Student: The target is a cyclophilin-like domain-containing protein from Bacillota, and the binder is a 73-residue minibinder.
Target sequence: MKYYINDTLVPVIWEDNASTRSLMEDVSEGDMVISMSRYGGNEQVGSLRKQYRSNDKQMTTHNGDIVLYNSNNLVVFYGSNSWAYTKLGKIDLPEQEVTDLLSNEDVIITIKK
Starting binder sequence: QRHPELAIRDEAQRLIKEEIRRQSGGKLSEEEVQERALEMAGKFNESEAYQADDGLSIETKFEKFLEELEAQQ

Predicted starting complex, target first:
């Protein structure tokens, strides 16, 4: 799967779980476009169009982590938070580059086949 | 109010840390508080009090959770 922050393609190391497989299935039928908002200076969050299968685990997130929250929110971190999430993947870029992409404005995430 | 489910998460996290500080008499380092908060959050997320669809505030749900924990001693 290709992951775009606005117009920038970024490398992602995807988890292999029921949630990422369900996401890949939907993305195979058409691009997924999510309007995100910055929240709390640590993350961008956007609503998904449906509830996805989740397997939430207590974890501490870090810069670049991509998670499913409450089965229906895509969250990408440039800070840290400790709560129950389903891990989807991690952006494979230096931390400062991730922060520059995510902290300066609300972004649009596009996920393509 | 944008993303109310994140605001609820944040309030729950605050309540957990306050309870840990109260139980320890304020004697724990921030690192120790975070470690215990991670453990308590895991228990709270799985608790009947948190999971119930009963319209109670997160504060009331947390109070019920603490009662459940004490009853298990």
């Amino acid at each position: 799967m290709k992951y775009y922050i606005n117009d920038t393609l970024v490398p992602v190391i995807w988890e292999d779980n029921a949630s990422t497989r369900s996401l890949m299935e939907d993305v195979s039928e058409g691009d997924m476009v999510i309007s995100m908002s910055r929240y709390g200076g640590n993350e961008q969050v956007g609503s998904l169009r449906k509830q996805y299968r989740s397997n939430d685990k207590q974890m501490t997130t870090h810069n670049g982590d991509i998670v499913l929250y409450n089965s229906n929110n895509l969250v990408v971190f440039y800070g840290s938070n400790s709560w129950a999430y389903t891990k989807l993947g991690k952006i494979d870029l230096p931390e400062q580059e991730v922060t520059d992409l995510l902290s300066n404005e609300d972004v649009i995430i596009t996920i393509k086949k | 109010q944008r993303h109310p489910e994140l605001a609820i998460r944040d309030e729950a996290q605050r309540l957990i840390k306050e309870e840990i500080r109260r139980q320890s008499g304020g004697k724990l380092s921030e690192e120790e508080v975070q470690e215990r908060a991670l453990e308590m959050a895991g228990k709270f997320n799985e608790s009947e009090a948190y999971q119930a669809d009963d319209g109670l505030s997160i504060e009331t749900k947390f109070e019920k959770f603490l009662e459940e924990l004490e009853a298990q001693q």

Tutor: Everything I say about binding is a computed prediction, taken from how a model scores the modelled interface, not a measurement.

Student: Trial 1 makes two replacements in the starting design, L6F and R9Q, both on helix 1. May I ask whether this variant should bind the target worse than the running best?

Tutor: Yes, it is predicted to be far worse, so the starting design stays. There, binder L6 packs against target Y39, V45 and Y69, and its backbone hydrogen-bonds to Y39. Binder R9 forms a salt bridge with target E43, hydrogen-bonds to Y85 and lies against N81 and W83. With both replaced, the model finds no pose it can trust. Glutamine has no charge to offer E43, which may matter, but the pair can't be separated here.

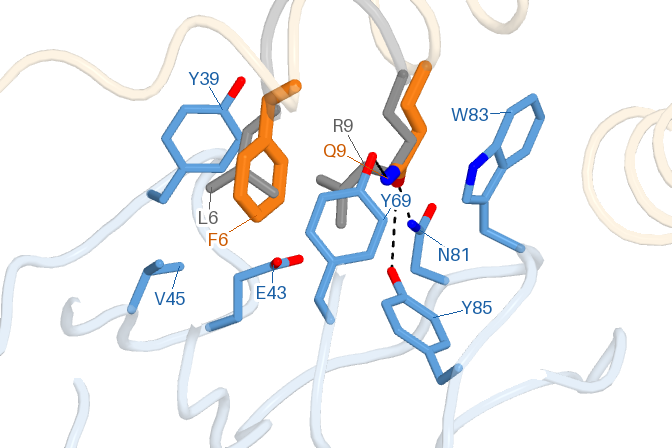
Close-up of L6F and R9Q, with the old side chains in gray, the new ones in orange and target residues Y39, E43, V45, Y69, N81, W83 and Y85 in blue. Throughout, dashed lines are the polar contacts of just the one model drawn; the text goes by what most predictions agree on, which may be fewer bonds.

Student: Trial 2 takes the starting design and makes R9W on helix 1 with F44Y on helix 2. Does the pair compromise binding relative to the running best?

Tutor: Yes, the prediction is that it compromises it badly, and the starting design is kept. R9 again gives up its salt bridge to E43 and its hydrogen bond to Y85. F44 had only a marginal contact with target W83. No reliable pose comes out, so there are no new contacts to read. Tryptophan is large and aromatic but uncharged, so it can't replace the arginine's pairing with E43. What F44Y contributes remains unknown.

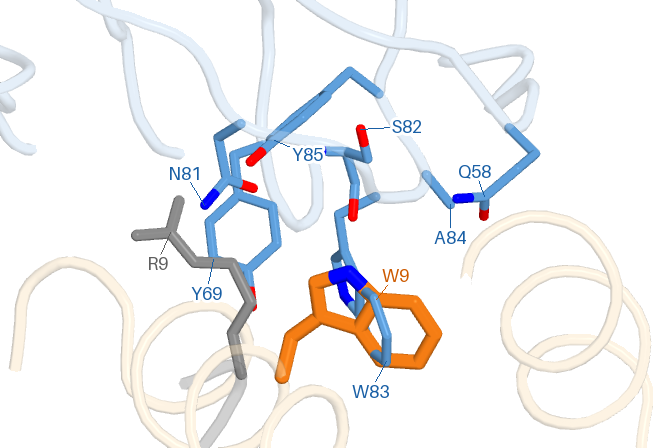
Close-up of R9W, laid onto the earlier design's pose, with target residues Q58, Y69, N81, S82, W83, A84 and Y85.

Student: Trial 3 makes R9I alone in the starting design. With respect to the target, is that variant predicted to be an improvement on the running best?

Tutor: No, a large step backward, so the starting design still stands. This trial isolates position 9. Isoleucine could still offer a greasy surface to W83, but it can neither pair with E43 nor hydrogen-bond to Y85, and the model again loses any dependable pose. The likely reason is the missing positive charge opposite E43.

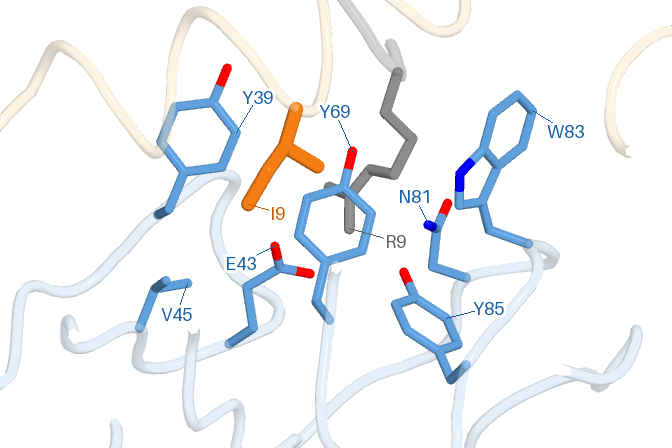
Close-up of R9I, with target residues Y39, E43, V45, Y69, N81, W83 and Y85.

Student: Trial 4 makes H3F, in the loop before helix 1, and A7M, on helix 1. Is binding better after these two, or not?

Tutor: Better, by prediction, and this variant becomes the running best. H3 had hydrogen-bonded to target S37 and packed on V45; F3 gives up the bond but packs on both. Position 7 keeps its backbone hydrogen bond to Y39, which doesn't depend on the side chain. Nearby, E5 trades its backbone hydrogen bond to Y69 for packing on N70. A plausible reason is that an aromatic, apolar ring suits V45 better than histidine does, though the trial can't divide the credit between F3 and M7.

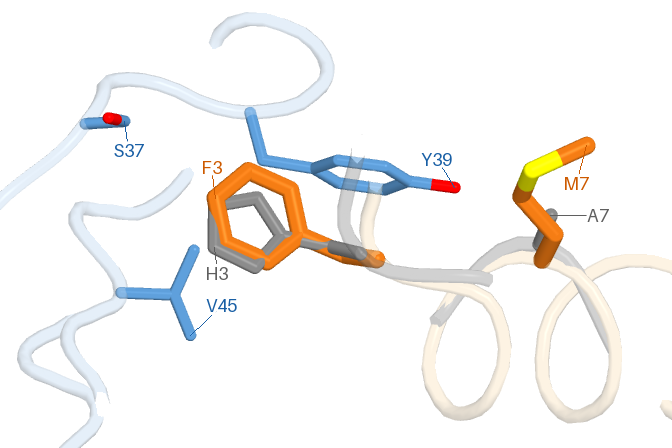
Close-up of H3F and A7M, with target residues S37, Y39 and V45.

Student: Trial 5 makes F3Y in that new running best. What is its effect on how well the binder recognises the target?

Tutor: Recognition is expected to suffer, so F3 stays. The contacts alone wouldn't tell you that: Y3's side chain gains a hydrogen bond to the backbone of V45 and still packs on that residue, and E5 recovers its backbone hydrogen bond to Y69. What goes is the packing on S37. Perhaps the added polar hydroxyl is a poor match for a mostly apolar contact, but that is a tentative reading.

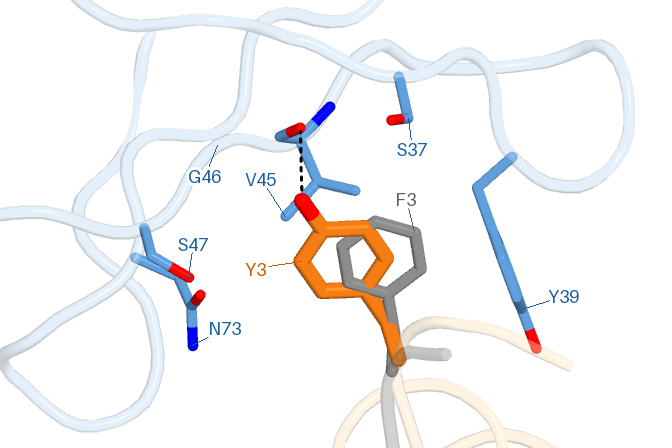
Close-up of F3Y, with target residues S37, Y39, V45, G46, S47 and N73.

Student: Trial 6 makes N45W, on helix 2. Should this variant bind the target worse than the running best?

Tutor: Yes, much worse according to the model, and N45 is retained. The asparagine packs on target W83 and A84. The tryptophan still touches A84 but loses W83 and leans on D56 instead. E5's backbone hydrogen bond to Y69 returns, without rescuing the design. The side chain is probably too bulky to keep the W83 contact here.

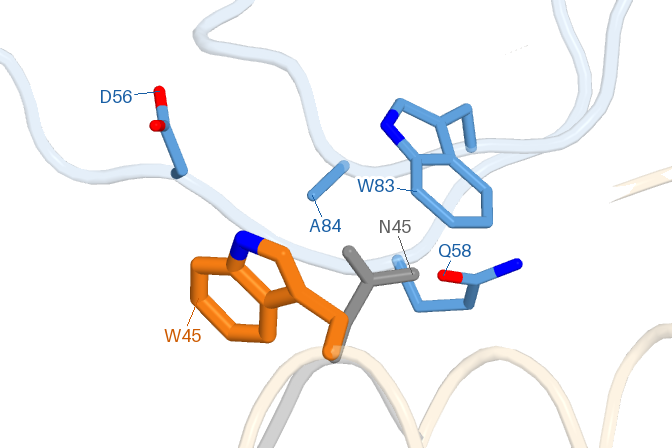
Close-up of N45W, with target residues D56, Q58, W83 and A84.

Student: Trial 7 makes F44M, next door on helix 2. Does it compromise binding relative to the running best?

Tutor: No, it is predicted to match it, and F44 is kept. The phenylalanine packs on W83, while the methionine makes no lasting contact with the target. Losing that contact at no visible cost suggests that position 44 sits at the margin of the interface.

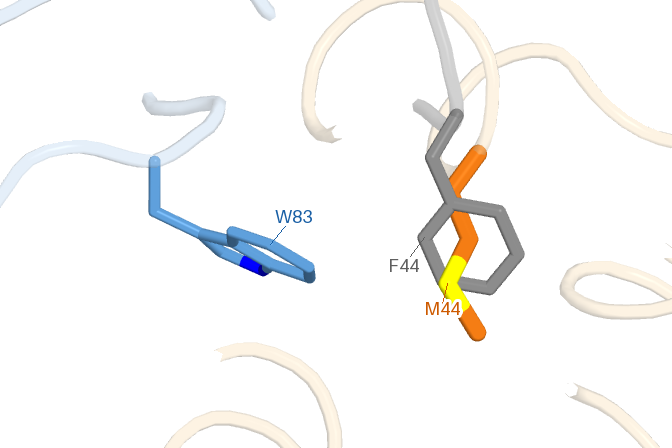
Close-up of F44M, with target residue W83.

Student: Trial 8 makes R9E and Q13Y, both on helix 1. Would this variant be an improvement on the running best?

Tutor: No, the model puts it far behind, so both original residues remain. R9 holds its salt bridge to E43 and hydrogen bond to Y85, and packs on Y69 and W83. Q13 hydrogen-bonds to the N81 side chain and the S82 backbone, and packs on W83. The variant yields no credible pose. Glutamate would set a negative charge against E43's own, a likely source of repulsion, though Q13Y may share the blame.

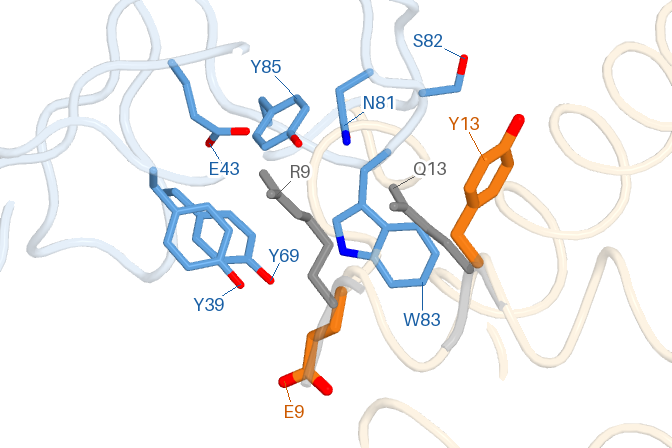
Close-up of R9E and Q13Y, laid onto the earlier design's pose, with target residues Y39, E43, Y69, N81, S82, W83 and Y85.

Student: Trial 9 returns to position 45 with N45Q. Is binding better after it, or not?

Tutor: Better, the model predicts, and Q45 joins the running best. The packing on W83 and A84 survives, and the side chain now also hydrogen-bonds to Q58, to W83 and to the backbone of A84. Glutamine has the same amide as asparagine on a longer chain, and that extra reach probably explains the new bonds.

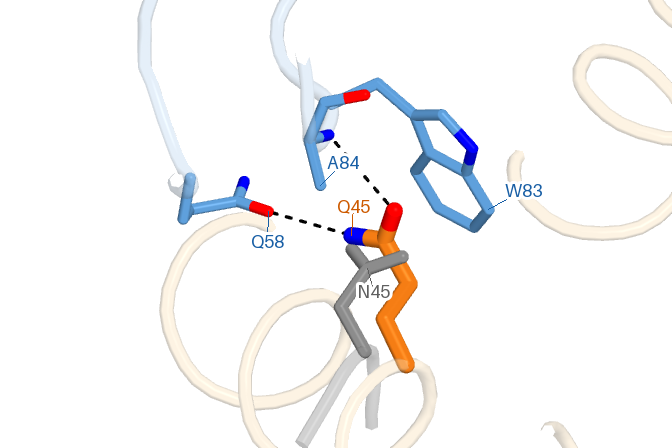
Close-up of N45Q, with target residues Q58, W83 and A84.

Student: Trial 10 makes L6E on helix 1. How does it affect the binder's recognition of the target?

Tutor: Recognition is predicted to suffer severely, so L6 stays. The leucine packs among Y39, V45 and Y69; with glutamate there, the model has no pose worth trusting. A charged side chain is likely to be costly in a pocket that had been filled by an apolar one. Here position 6 is tested alone.

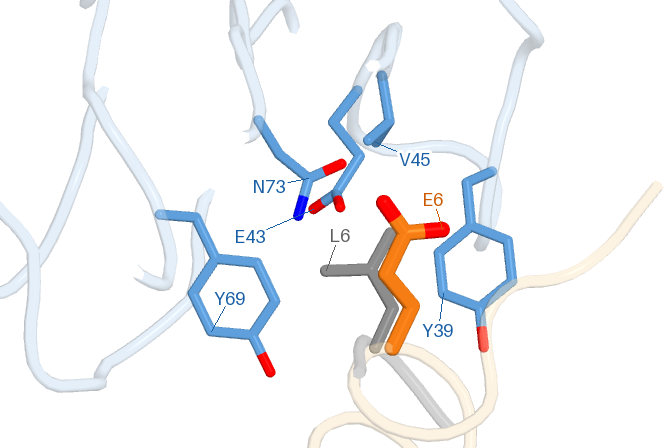
Close-up of L6E, with target residues Y39, E43, V45, Y69 and N73.

Student: Trial 11 makes F3V in the loop and Q45S on helix 2. Should this variant bind the target worse than the running best?

Tutor: Yes, far worse by prediction, and F3 and Q45 are kept. V3 still packs on V45, as F3 did. S45 keeps only W83, losing its contact with A84 and the hydrogen bonds to Q58, W83 and the A84 backbone. E5 regains its backbone bond to Y69. Both new side chains are smaller, so lost reach and surface are the likely trouble, but the shares can't be assigned.

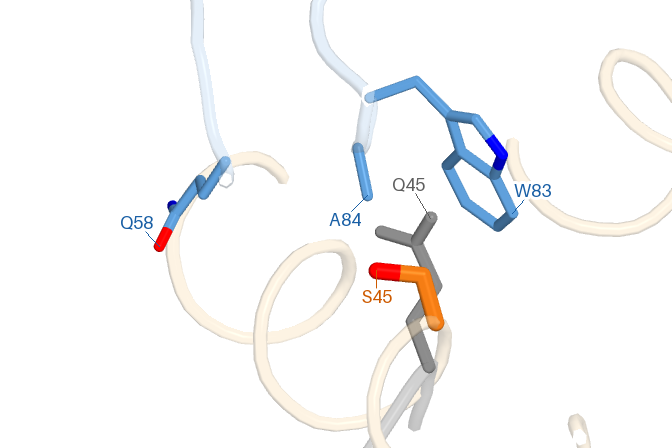
Close-up of Q45S, with target residues Q58, W83 and A84.

Student: Trial 12 makes L38F, on helix 2. Does it compromise binding relative to the running best?

Tutor: No, it's a predicted improvement, and F38 is carried forward. L38 packs only on Q58. F38 packs on Q58, M59 and S82, and its backbone hydrogen-bonds to Q58. The larger aromatic ring probably covers more of the target surface at this edge.

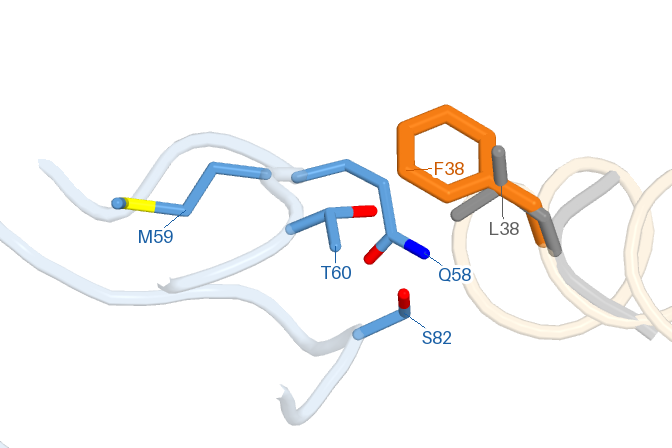
Close-up of L38F, with target residues Q58, M59, T60 and S82.

Student: Trial 13 makes A41F, on helix 2, and Y50K, in the loop after it. Is this variant predicted to be an improvement on the running best?

Tutor: No, a step backward, so A41 and Y50 remain. F41 still packs on W83 and adds S82. However, K50 loses the contact Y50 had with W83, and I16 on helix 1 comes away from W83 too. The bulky ring may be crowding its neighbours around W83, but the trial doesn't separate that from the loss of Y50.

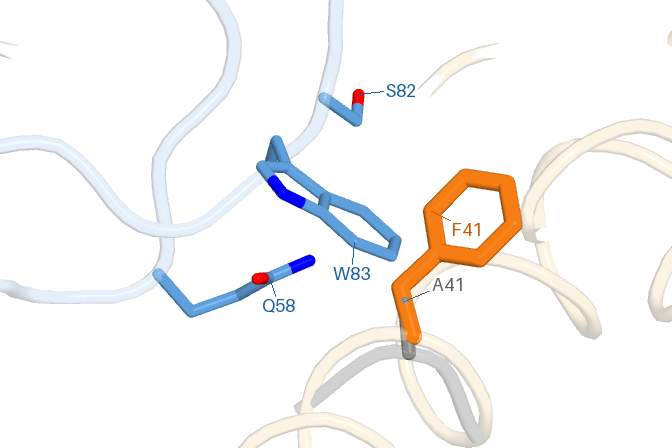
Close-up of A41F, with target residues Q58, S82 and W83.

Student: Trial 14 makes R2G, in the loop before helix 1, and I16M, on helix 1. Is binding better after these, or not?

Tutor: Not better; it is predicted to be worse, and neither is adopted. Position 2 has no steady contact with the target before or after, and position 16 packs on W83 in both versions. The contacts simply don't explain this result.

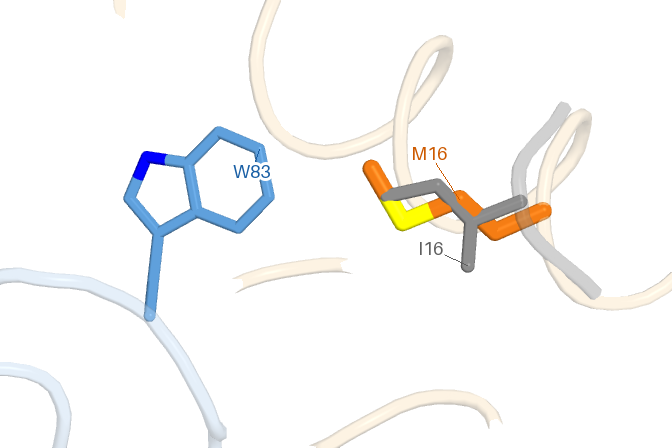
Close-up of I16M, with target residue W83.

Student: Trial 15 makes E5Q and Q13V, both on helix 1. What happens to recognition of the target?

Tutor: Recognition is expected to suffer, so E5 and Q13 stay. Q5 still packs on Y69 and N70 and gains a backbone hydrogen bond to Y69, but the bond to N73 is gone. V13 keeps W83 yet loses the hydrogen bonds to N81 and the S82 backbone, which an apolar side chain can't make. R9 gains packing on Y69, while I16 loses W83. The lost polar contacts are the probable cause, shared between the two in unknown proportion.

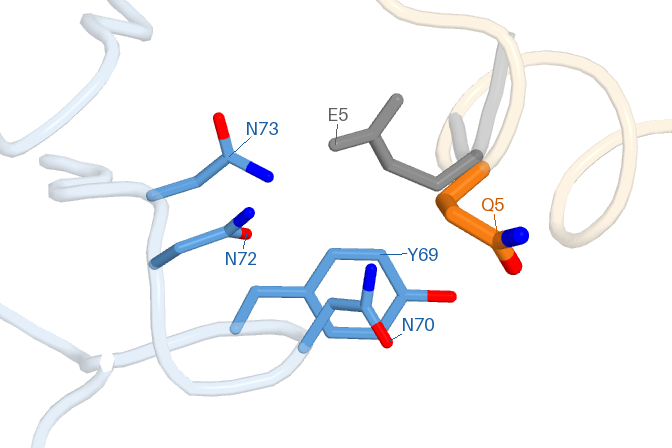
Close-up of E5Q, with target residues Y69, N70, N72 and N73.

Student: Trial 16 makes Q45N, putting asparagine back on helix 2. Should this variant bind the target worse than the running best?

Tutor: No, about the same by prediction, so Q45 stays. N45 packs on W83 and A84 but lacks glutamine's hydrogen bonds to Q58, W83 and the A84 backbone. F44 picks up W83 as Y50 lets it go. Glutamine helped in trial 9, before F38 was present; now its advantage no longer shows, so those bonds may matter less in this setting.

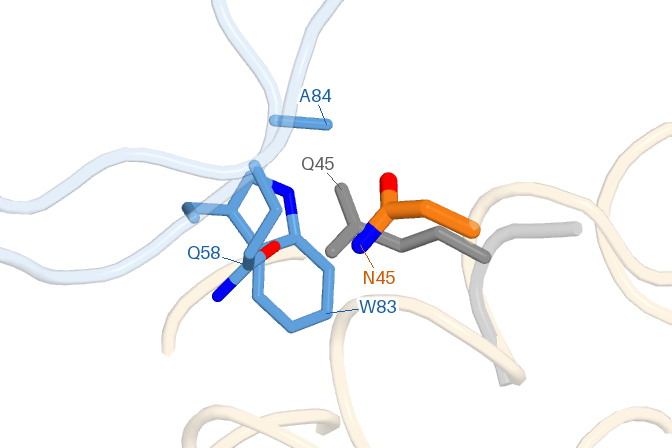
Close-up of Q45N, with target residues Q58, W83 and A84.

Student: So which design is the overall best?

Tutor: The one from trial 12, carrying H3F, A7M, N45Q and L38F. It is predicted to bind far better than the starting design.
Final binder sequence: QRFPELMIRDEAQRLIKEEIRRQSGGKLSEEEVQERAFEMAGKFQESEAYQADDGLSIETKFEKFLEELEAQQ

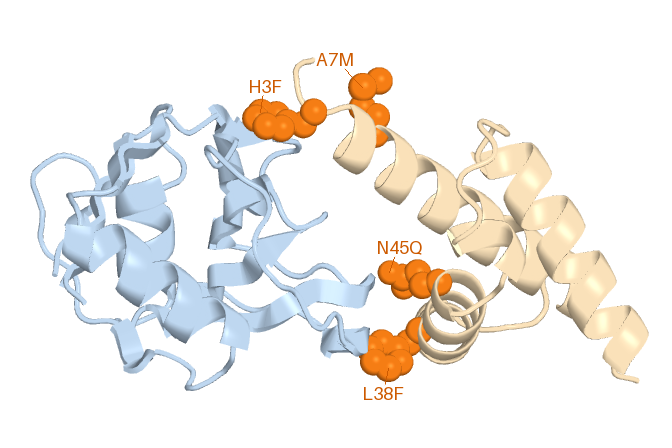
The whole final complex, with the target in pale blue, the binder in pale orange and the side chains that differ from the start as orange spheres.

Student: What, then, does this target want from a binder?

Tutor: The predictions favor an arginine at position 9, facing E43 and Y85: glutamine, tryptophan, isoleucine and glutamate all fare far worse, though only isoleucine was tried alone. They favor an apolar leucine at 6, among Y39, V45 and Y69; avoid a charge there, and treat phenylalanine as unproven, since it came with R9Q. At 3, phenylalanine against V45 looks better than tyrosine, while its gain over histidine came together with A7M.

On helix 2, phenylalanine at 38 suits the surface around Q58, M59 and S82. Position 45 wants a mid-sized amide beside W83 and A84: glutamine or asparagine, not tryptophan, and probably not serine. W83 is the hub, touched by R9, A12, Q13, I16, A41, Q45 and Y50, so crowding it seems risky. Keeping E5 and Q13, with their polar contacts to N73, N81 and S82, is also favored, though they were never tested separately. Position 44 tolerates methionine.